# An antibody Fv against the acidic surface of an acyl carrier protein

The starting design was an antibody Fv that sat across an acidic loop and the flanking helices of an acyl carrier protein from Streptomycetaceae.

Target sequence: MTTTRYAHLTHRLVHKFQVDPAVIHPEASLSDLELDSLAVVELTMTLQDDWGISLDNSETPPGTTLSQLLSMAAQAPPLNP

Starting design: VH: DVQLQESGPSLVKPSQTLSLTCSVTGDSITRRRWSWIRKFPGNRLEYMGYVSRIGRTYYNPSLKSRISITRDTSKNQYYLDLNSVTTEDTATYYCANLIRGYWGQGTLVTVSA VL: DIVLTQSPATLSVTPGNSVSLSCRASQSVGNNLHWYQQKSHESPRLLIKAASTRLSGIPSRFSGSGSGTDFTLSINSVETEDFGMYFCQQEGWTTSTFGGGTKLEIK

All structures and binding changes were computed rather than measured, from a structure prediction model's rating of each interface. Numbering runs sequentially along each chain, with antibody residues marked heavy or light.

The heavy chain surrounded two target carboxylates. Heavy Arg32, Arg33, Arg53, Asn97, Ile99 and Arg100 gathered around Glu34, while heavy Tyr50, Ser52, Arg56 and Tyr58 met Asp36. Light Lys49 paired with target Asp32, and light Trp93 lay against a patch that included target Leu30, Val40, Pro61 and Pro62.

## Around target Glu34 and Asp36

The first mutant, heavy Y50S, removed a ring that rested against target Asp36. It was predicted to be harmful. Serine made no lasting contact and heavy Tyr58 lost its packing against target Ser37, suggesting that the tyrosine also supported its neighbor. A new salt bridge between heavy Arg32 and target Asp20 did not compensate.

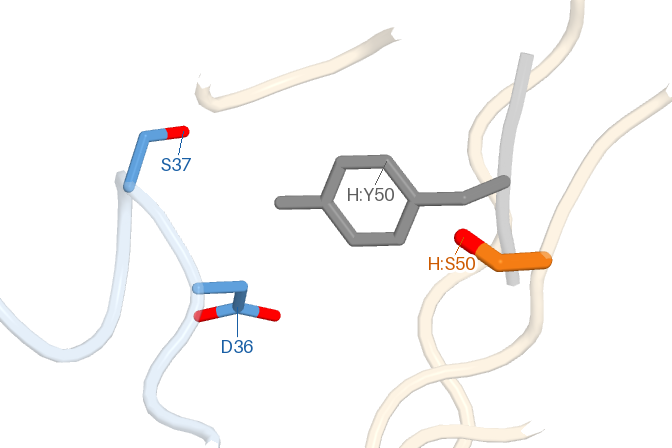
Heavy Y50S beside target Asp36 and Ser37, with the old side chain gray, the new one orange and target residues blue. These views use one predicted model apiece and draw its polar contacts as dashes; only those that persist from model to model count as bonds in the text.

Heavy N97H replaced an amide hydrogen-bonded to target Glu34. Predicted affinity hardly moved, and the substitution was not kept. Histidine preserved the bond and added packing, but heavy Arg100 lost its links to target Asp32 and Glu34, so gains and losses may have cancelled.

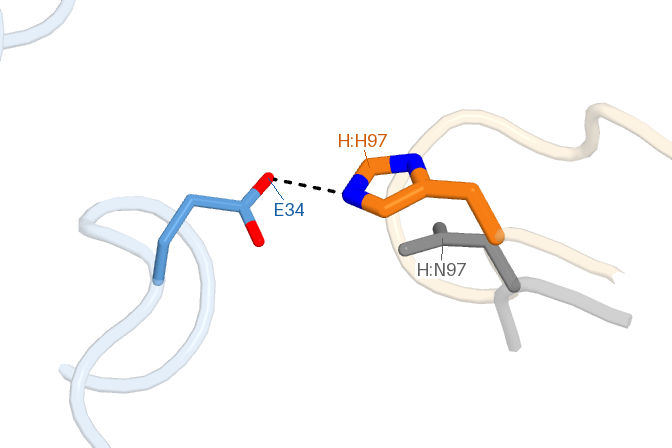
Heavy N97H beside target Glu34.

In heavy R31K/R56H/I99L, Arg31 had only grazed target Asp20 and Glu34, Arg56 had paired with Asp36 and touched Leu38, and Ile99 had rested on Ser31 and Glu34. The modelled interface deteriorated sharply. Histidine offered a hydrogen bond in place of the salt bridge, and both the leucine and heavy Asn97 lost contact with Glu34. A looser hold on both carboxylates probably contributed, though no single substitution could be blamed.

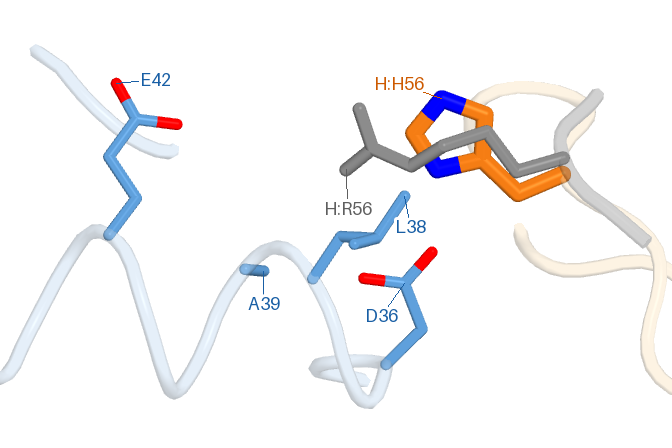
Heavy R56H with target Asp36, Leu38, Ala39 and Glu42.

The next mutant combined heavy S52D/I99N with light N32L. The serine had hydrogen-bonded to target Asp36, the isoleucine had touched Ser31 and Glu34, and the asparagine had met Gly63. Predicted affinity fell steeply. The complex could not be placed reliably, leaving its contacts unknown, but repulsion between the new aspartate and target Asp36 was a plausible cause.

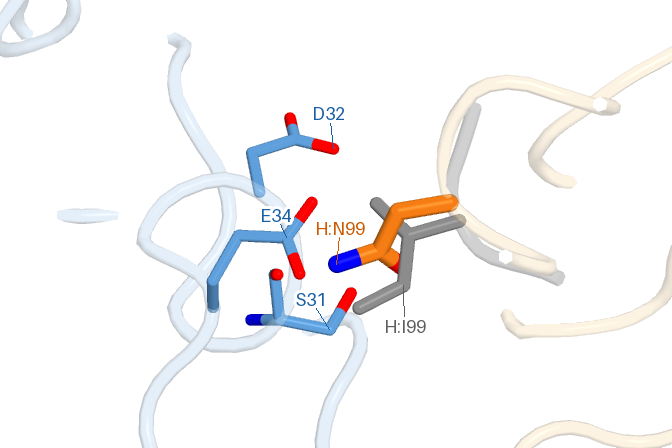
Heavy I99N, laid onto the earlier design's pose, with target Ser31, Asp32 and Glu34.

## Beside target Pro62

Light G92Y put an aromatic ring where glycine had just brushed target Pro62. This mutant was far inferior by the score and had no dependable binding mode. The ring may have lacked room, or the loop may have needed glycine's flexibility to position light Trp93.

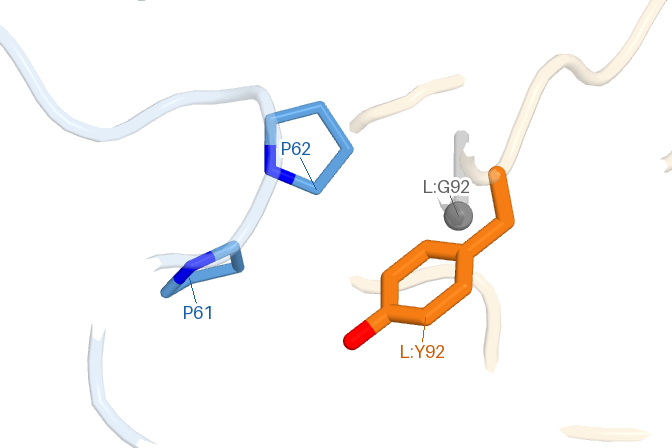
Light G92Y near target Pro61 and Pro62.

## The heavy-chain loops along the acidic patch

Heavy R32S/Y50R/S52F altered a salt bridge to target Glu34, together with the ring and hydroxyl that met Asp36. It was predicted to diminish binding greatly, and no trustworthy pose emerged. Disturbing the partners of both carboxylates at once was probably too much.

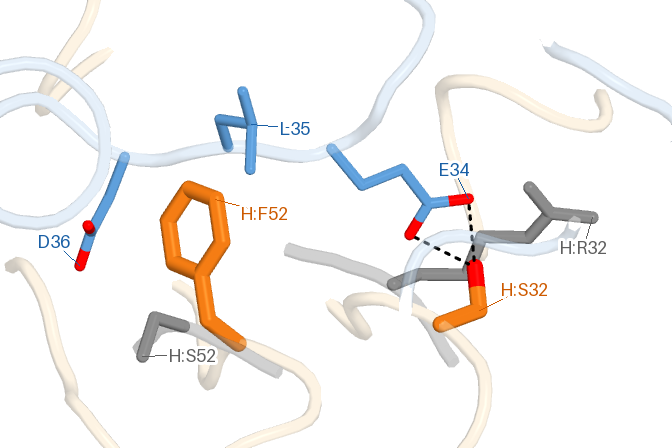
Heavy S52F and R32S with target Glu34, Leu35 and Asp36.

Heavy I54G removed a side chain with no persistent target contact. The change was predicted to be harmless but brought no advantage and was not retained. Glycine likewise made no contact, and small contact losses at heavy Arg53 and Tyr58 were apparently tolerated.

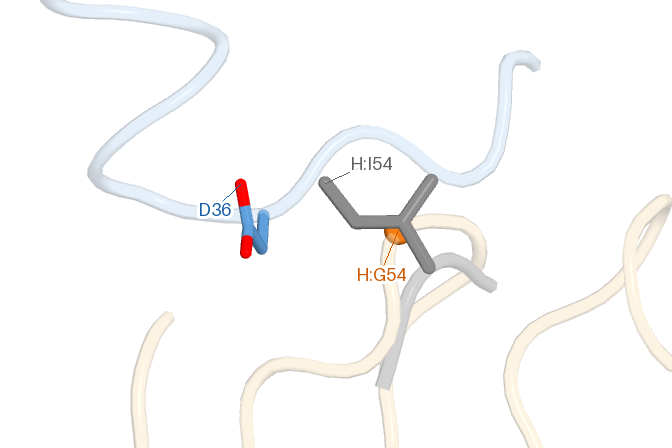
Heavy I54G with target Asp36.

Heavy S52R exchanged the small hydrogen-bond partner of target Asp36 for a long, positive side chain. Predicted affinity dropped sharply, and the pose became uncertain. Although arginine complements aspartate in charge, it probably could not fit the space that serine occupied.

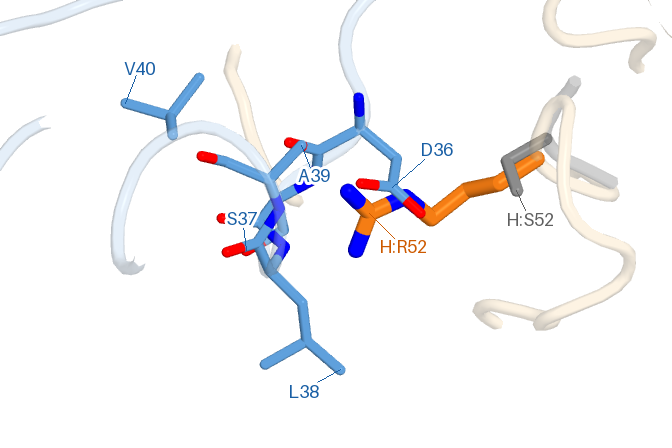
Heavy S52R, laid onto the earlier design's pose, with target Asp36 through Val40.

Heavy Y50F/Y58V came together with light G92L. Both tyrosines had contacted target Asp36, heavy Tyr58 had also reached Ser37 and the Leu38 backbone, and the glycine had lain near Pro62. The combination was predicted to be very harmful and yielded no reliable arrangement. Lost hydrogen bonds and crowding in the light-chain loop were both possible causes.

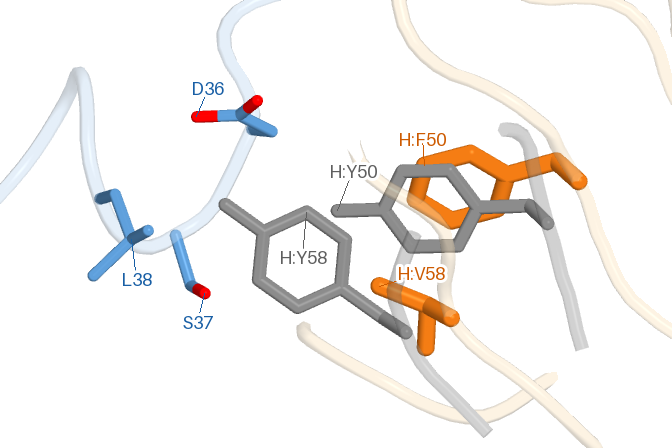
Heavy Y58V and Y50F with target Asp36, Ser37 and Leu38.

Heavy R100Y replaced an arginine that formed a salt bridge with target Glu34 and a hydrogen bond with the Asp32 backbone. The modelled interface deteriorated. Tyrosine kept the backbone bond and leaned against Glu34, but in this setting the packing apparently did not repay the lost charge pair.

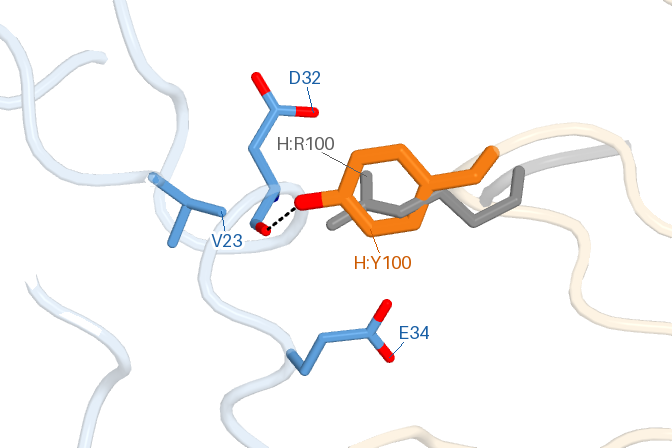
Heavy R100Y with target Val23, Asp32 and Glu34.

Heavy R32I/Y50E/R53H changed the ring beside target Asp36 and two arginines at Glu34, of which heavy Arg53 also bonded to the target Phe17 backbone. The mutant was far inferior by the score, with no credible pose. Removing positive charge while adding a carboxylate probably suited this acidic surface poorly.

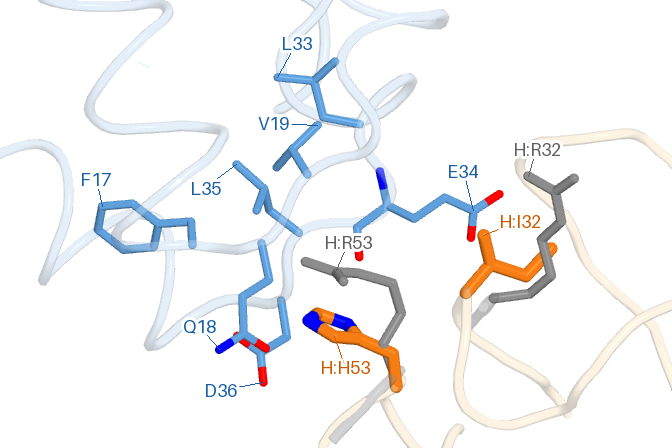
Heavy R53H and R32I, laid onto the earlier design's pose, with target Phe17 through Val19 and Leu33 through Asp36.

Heavy Y50F, on its own, removed just the hydroxyl from the ring against target Asp36. It was predicted to diminish binding. Phenylalanine still touched Asp36, but heavy Tyr58 lost contact with target Ser37, and light Trp93 lost its bond to the target Thr60 backbone. The hydroxyl therefore seemed to help align the surrounding interface.

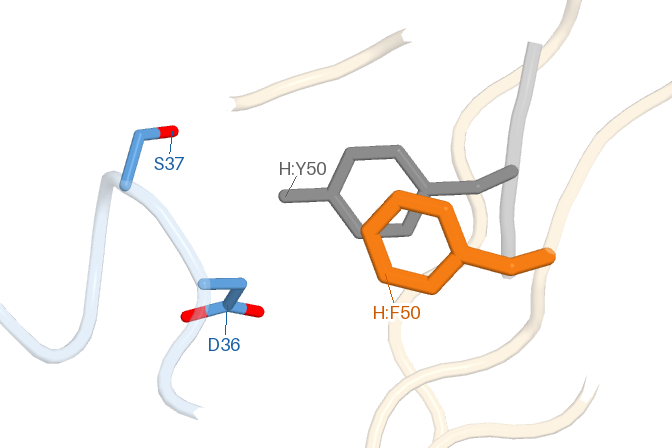
Heavy Y50F beside target Asp36 and Ser37.

Heavy I99P placed proline where isoleucine had rested on target Ser31 and Glu34. Predicted affinity rose, and this mutant replaced the starting design as the current lead. Proline kept both contacts, while light Trp93 gained one with target Leu35. Because proline restricts the backbone, it may have held the loop in a favorable shape.

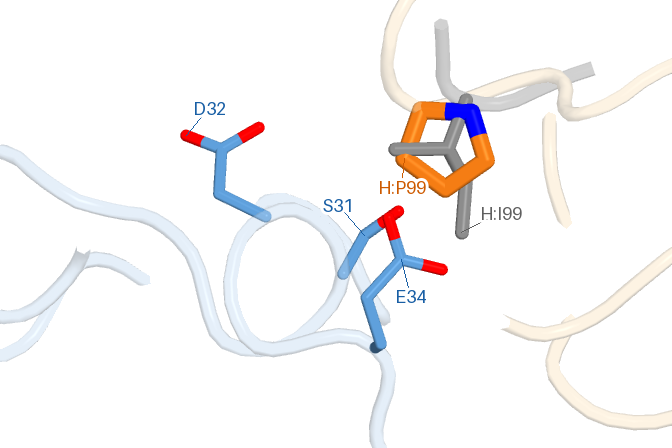
Heavy I99P with target Ser31, Asp32 and Glu34.

Heavy Y50F was then made in the current lead, where the tyrosine still lay against target Asp36. The modelled interface deteriorated severely. Phenylalanine held no stable contact, heavy Tyr58 let go of target Ser37 and Leu38, and heavy Pro99 parted from target Ser31. The hydroxyl appeared to matter even more in this background.

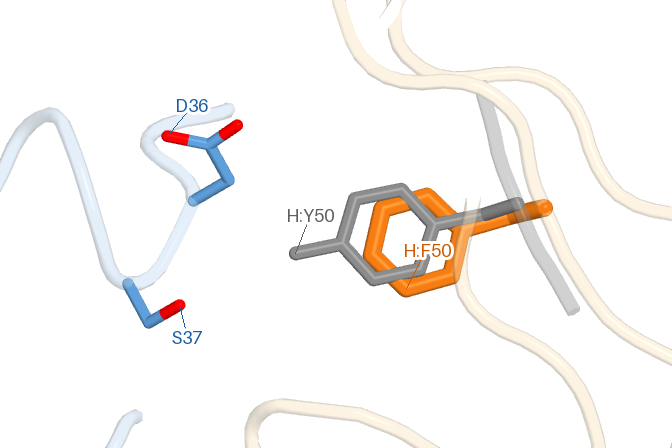
Heavy Y50F with target Asp36 and Ser37.

Heavy R100Y was also repeated, now beside heavy Pro99, again replacing the partner of target Asp32 and Glu34. It was predicted to boost binding and was carried forward. Tyrosine kept the Asp32 backbone bond and packed against both residues, while heavy Arg33 gained a salt bridge to Glu34 and a hydrogen bond to target Ser31. The proline probably allowed a geometry in which another arginine took over the charge pairing, reversing the earlier outcome.

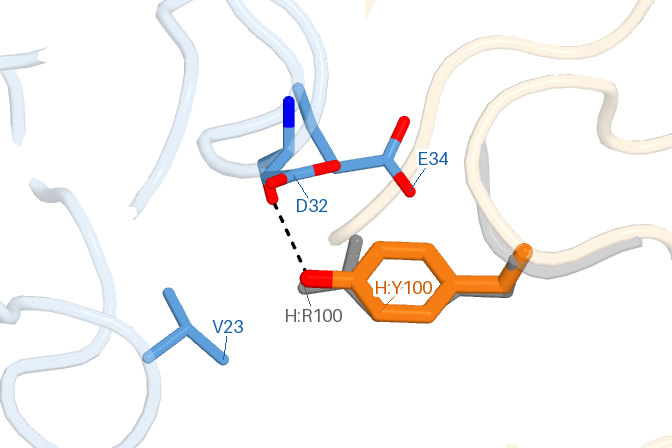
Heavy R100Y near target Val23, Asp32 and Glu34.

## The light-chain edge

In light G30N/N32T/T94E, Gly30 had made no regular contact, Asn32 now only skimmed target Pro62 and Gly63, and Thr94 scarcely reached target Ser37. The modelled interface improved, and the mutant became the current lead. Light Asn30 met target Pro61, light Thr32 rested on Pro61 and Pro62, and light Glu94 hydrogen-bonded to Ser37. Firmer contacts at the rim probably explained the gain, although the three contributions could not be separated.

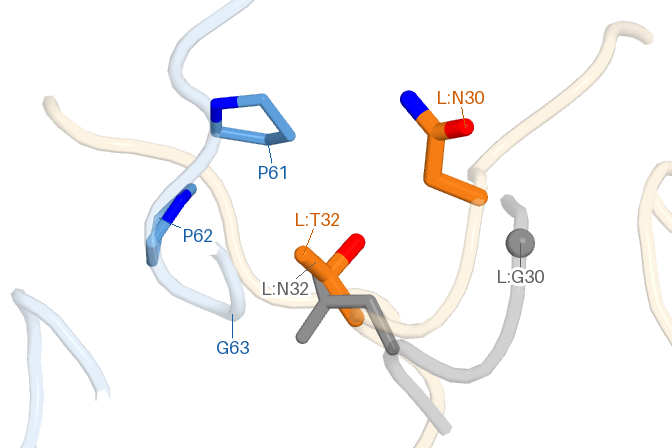
Light N32T and G30N with target Pro61, Pro62 and Gly63.

## The interface as a whole

The best design combined heavy I99P/R100Y with light G30N/N32T/T94E. It was far superior to the start by the score, and its interface was modelled with confidence.

Final design: VH: DVQLQESGPSLVKPSQTLSLTCSVTGDSITRRRWSWIRKFPGNRLEYMGYVSRIGRTYYNPSLKSRISITRDTSKNQYYLDLNSVTTEDTATYYCANLPYGYWGQGTLVTVSA VL: DIVLTQSPATLSVTPGNSVSLSCRASQSVNNTLHWYQQKSHESPRLLIKAASTRLSGIPSRFSGSGSGTDFTLSINSVETEDFGMYFCQQEGWETSTFGGGTKLEIK

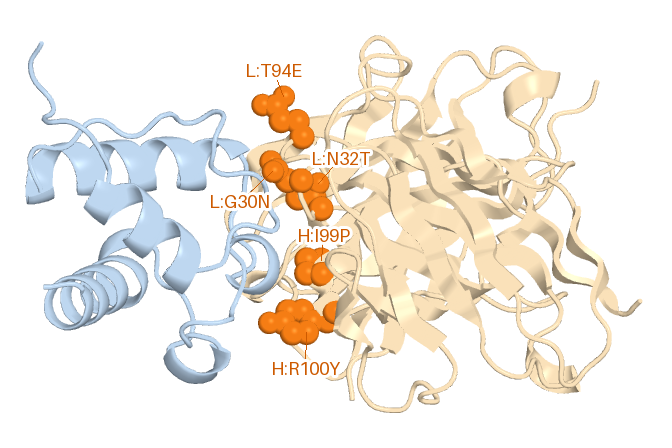
The whole final complex, with the target pale blue, the antibody pale orange and side chains that differ from the start as orange spheres.

The predictions favored surrounding target Glu34 and Asp36 with positive charges and hydrogen-bond donors: heavy Arg32, Arg33, Arg53 and Asn97 for the former, and heavy Ser52, Arg56 and Tyr58 for the latter. Heavy position 50 did best as tyrosine, whose final contacts included a hydrogen bond to the target Ser37 backbone. Proline was preferred at heavy 99, and tyrosine at heavy 100 only alongside it. On the light chain, the favored arrangement had Trp93 covering the hydrophobic patch, compact residues at 30 and 32 against the target prolines, and a hydrogen-bond acceptor at 94.

The predictions argued against bulky residues at heavy 52 or light 92 and against losing the heavy Tyr50 hydroxyl. Less directly, the combined mutants warned against stripping arginines from the acidic loop's surroundings or placing carboxylates at heavy 50 or 52, next to target Asp36.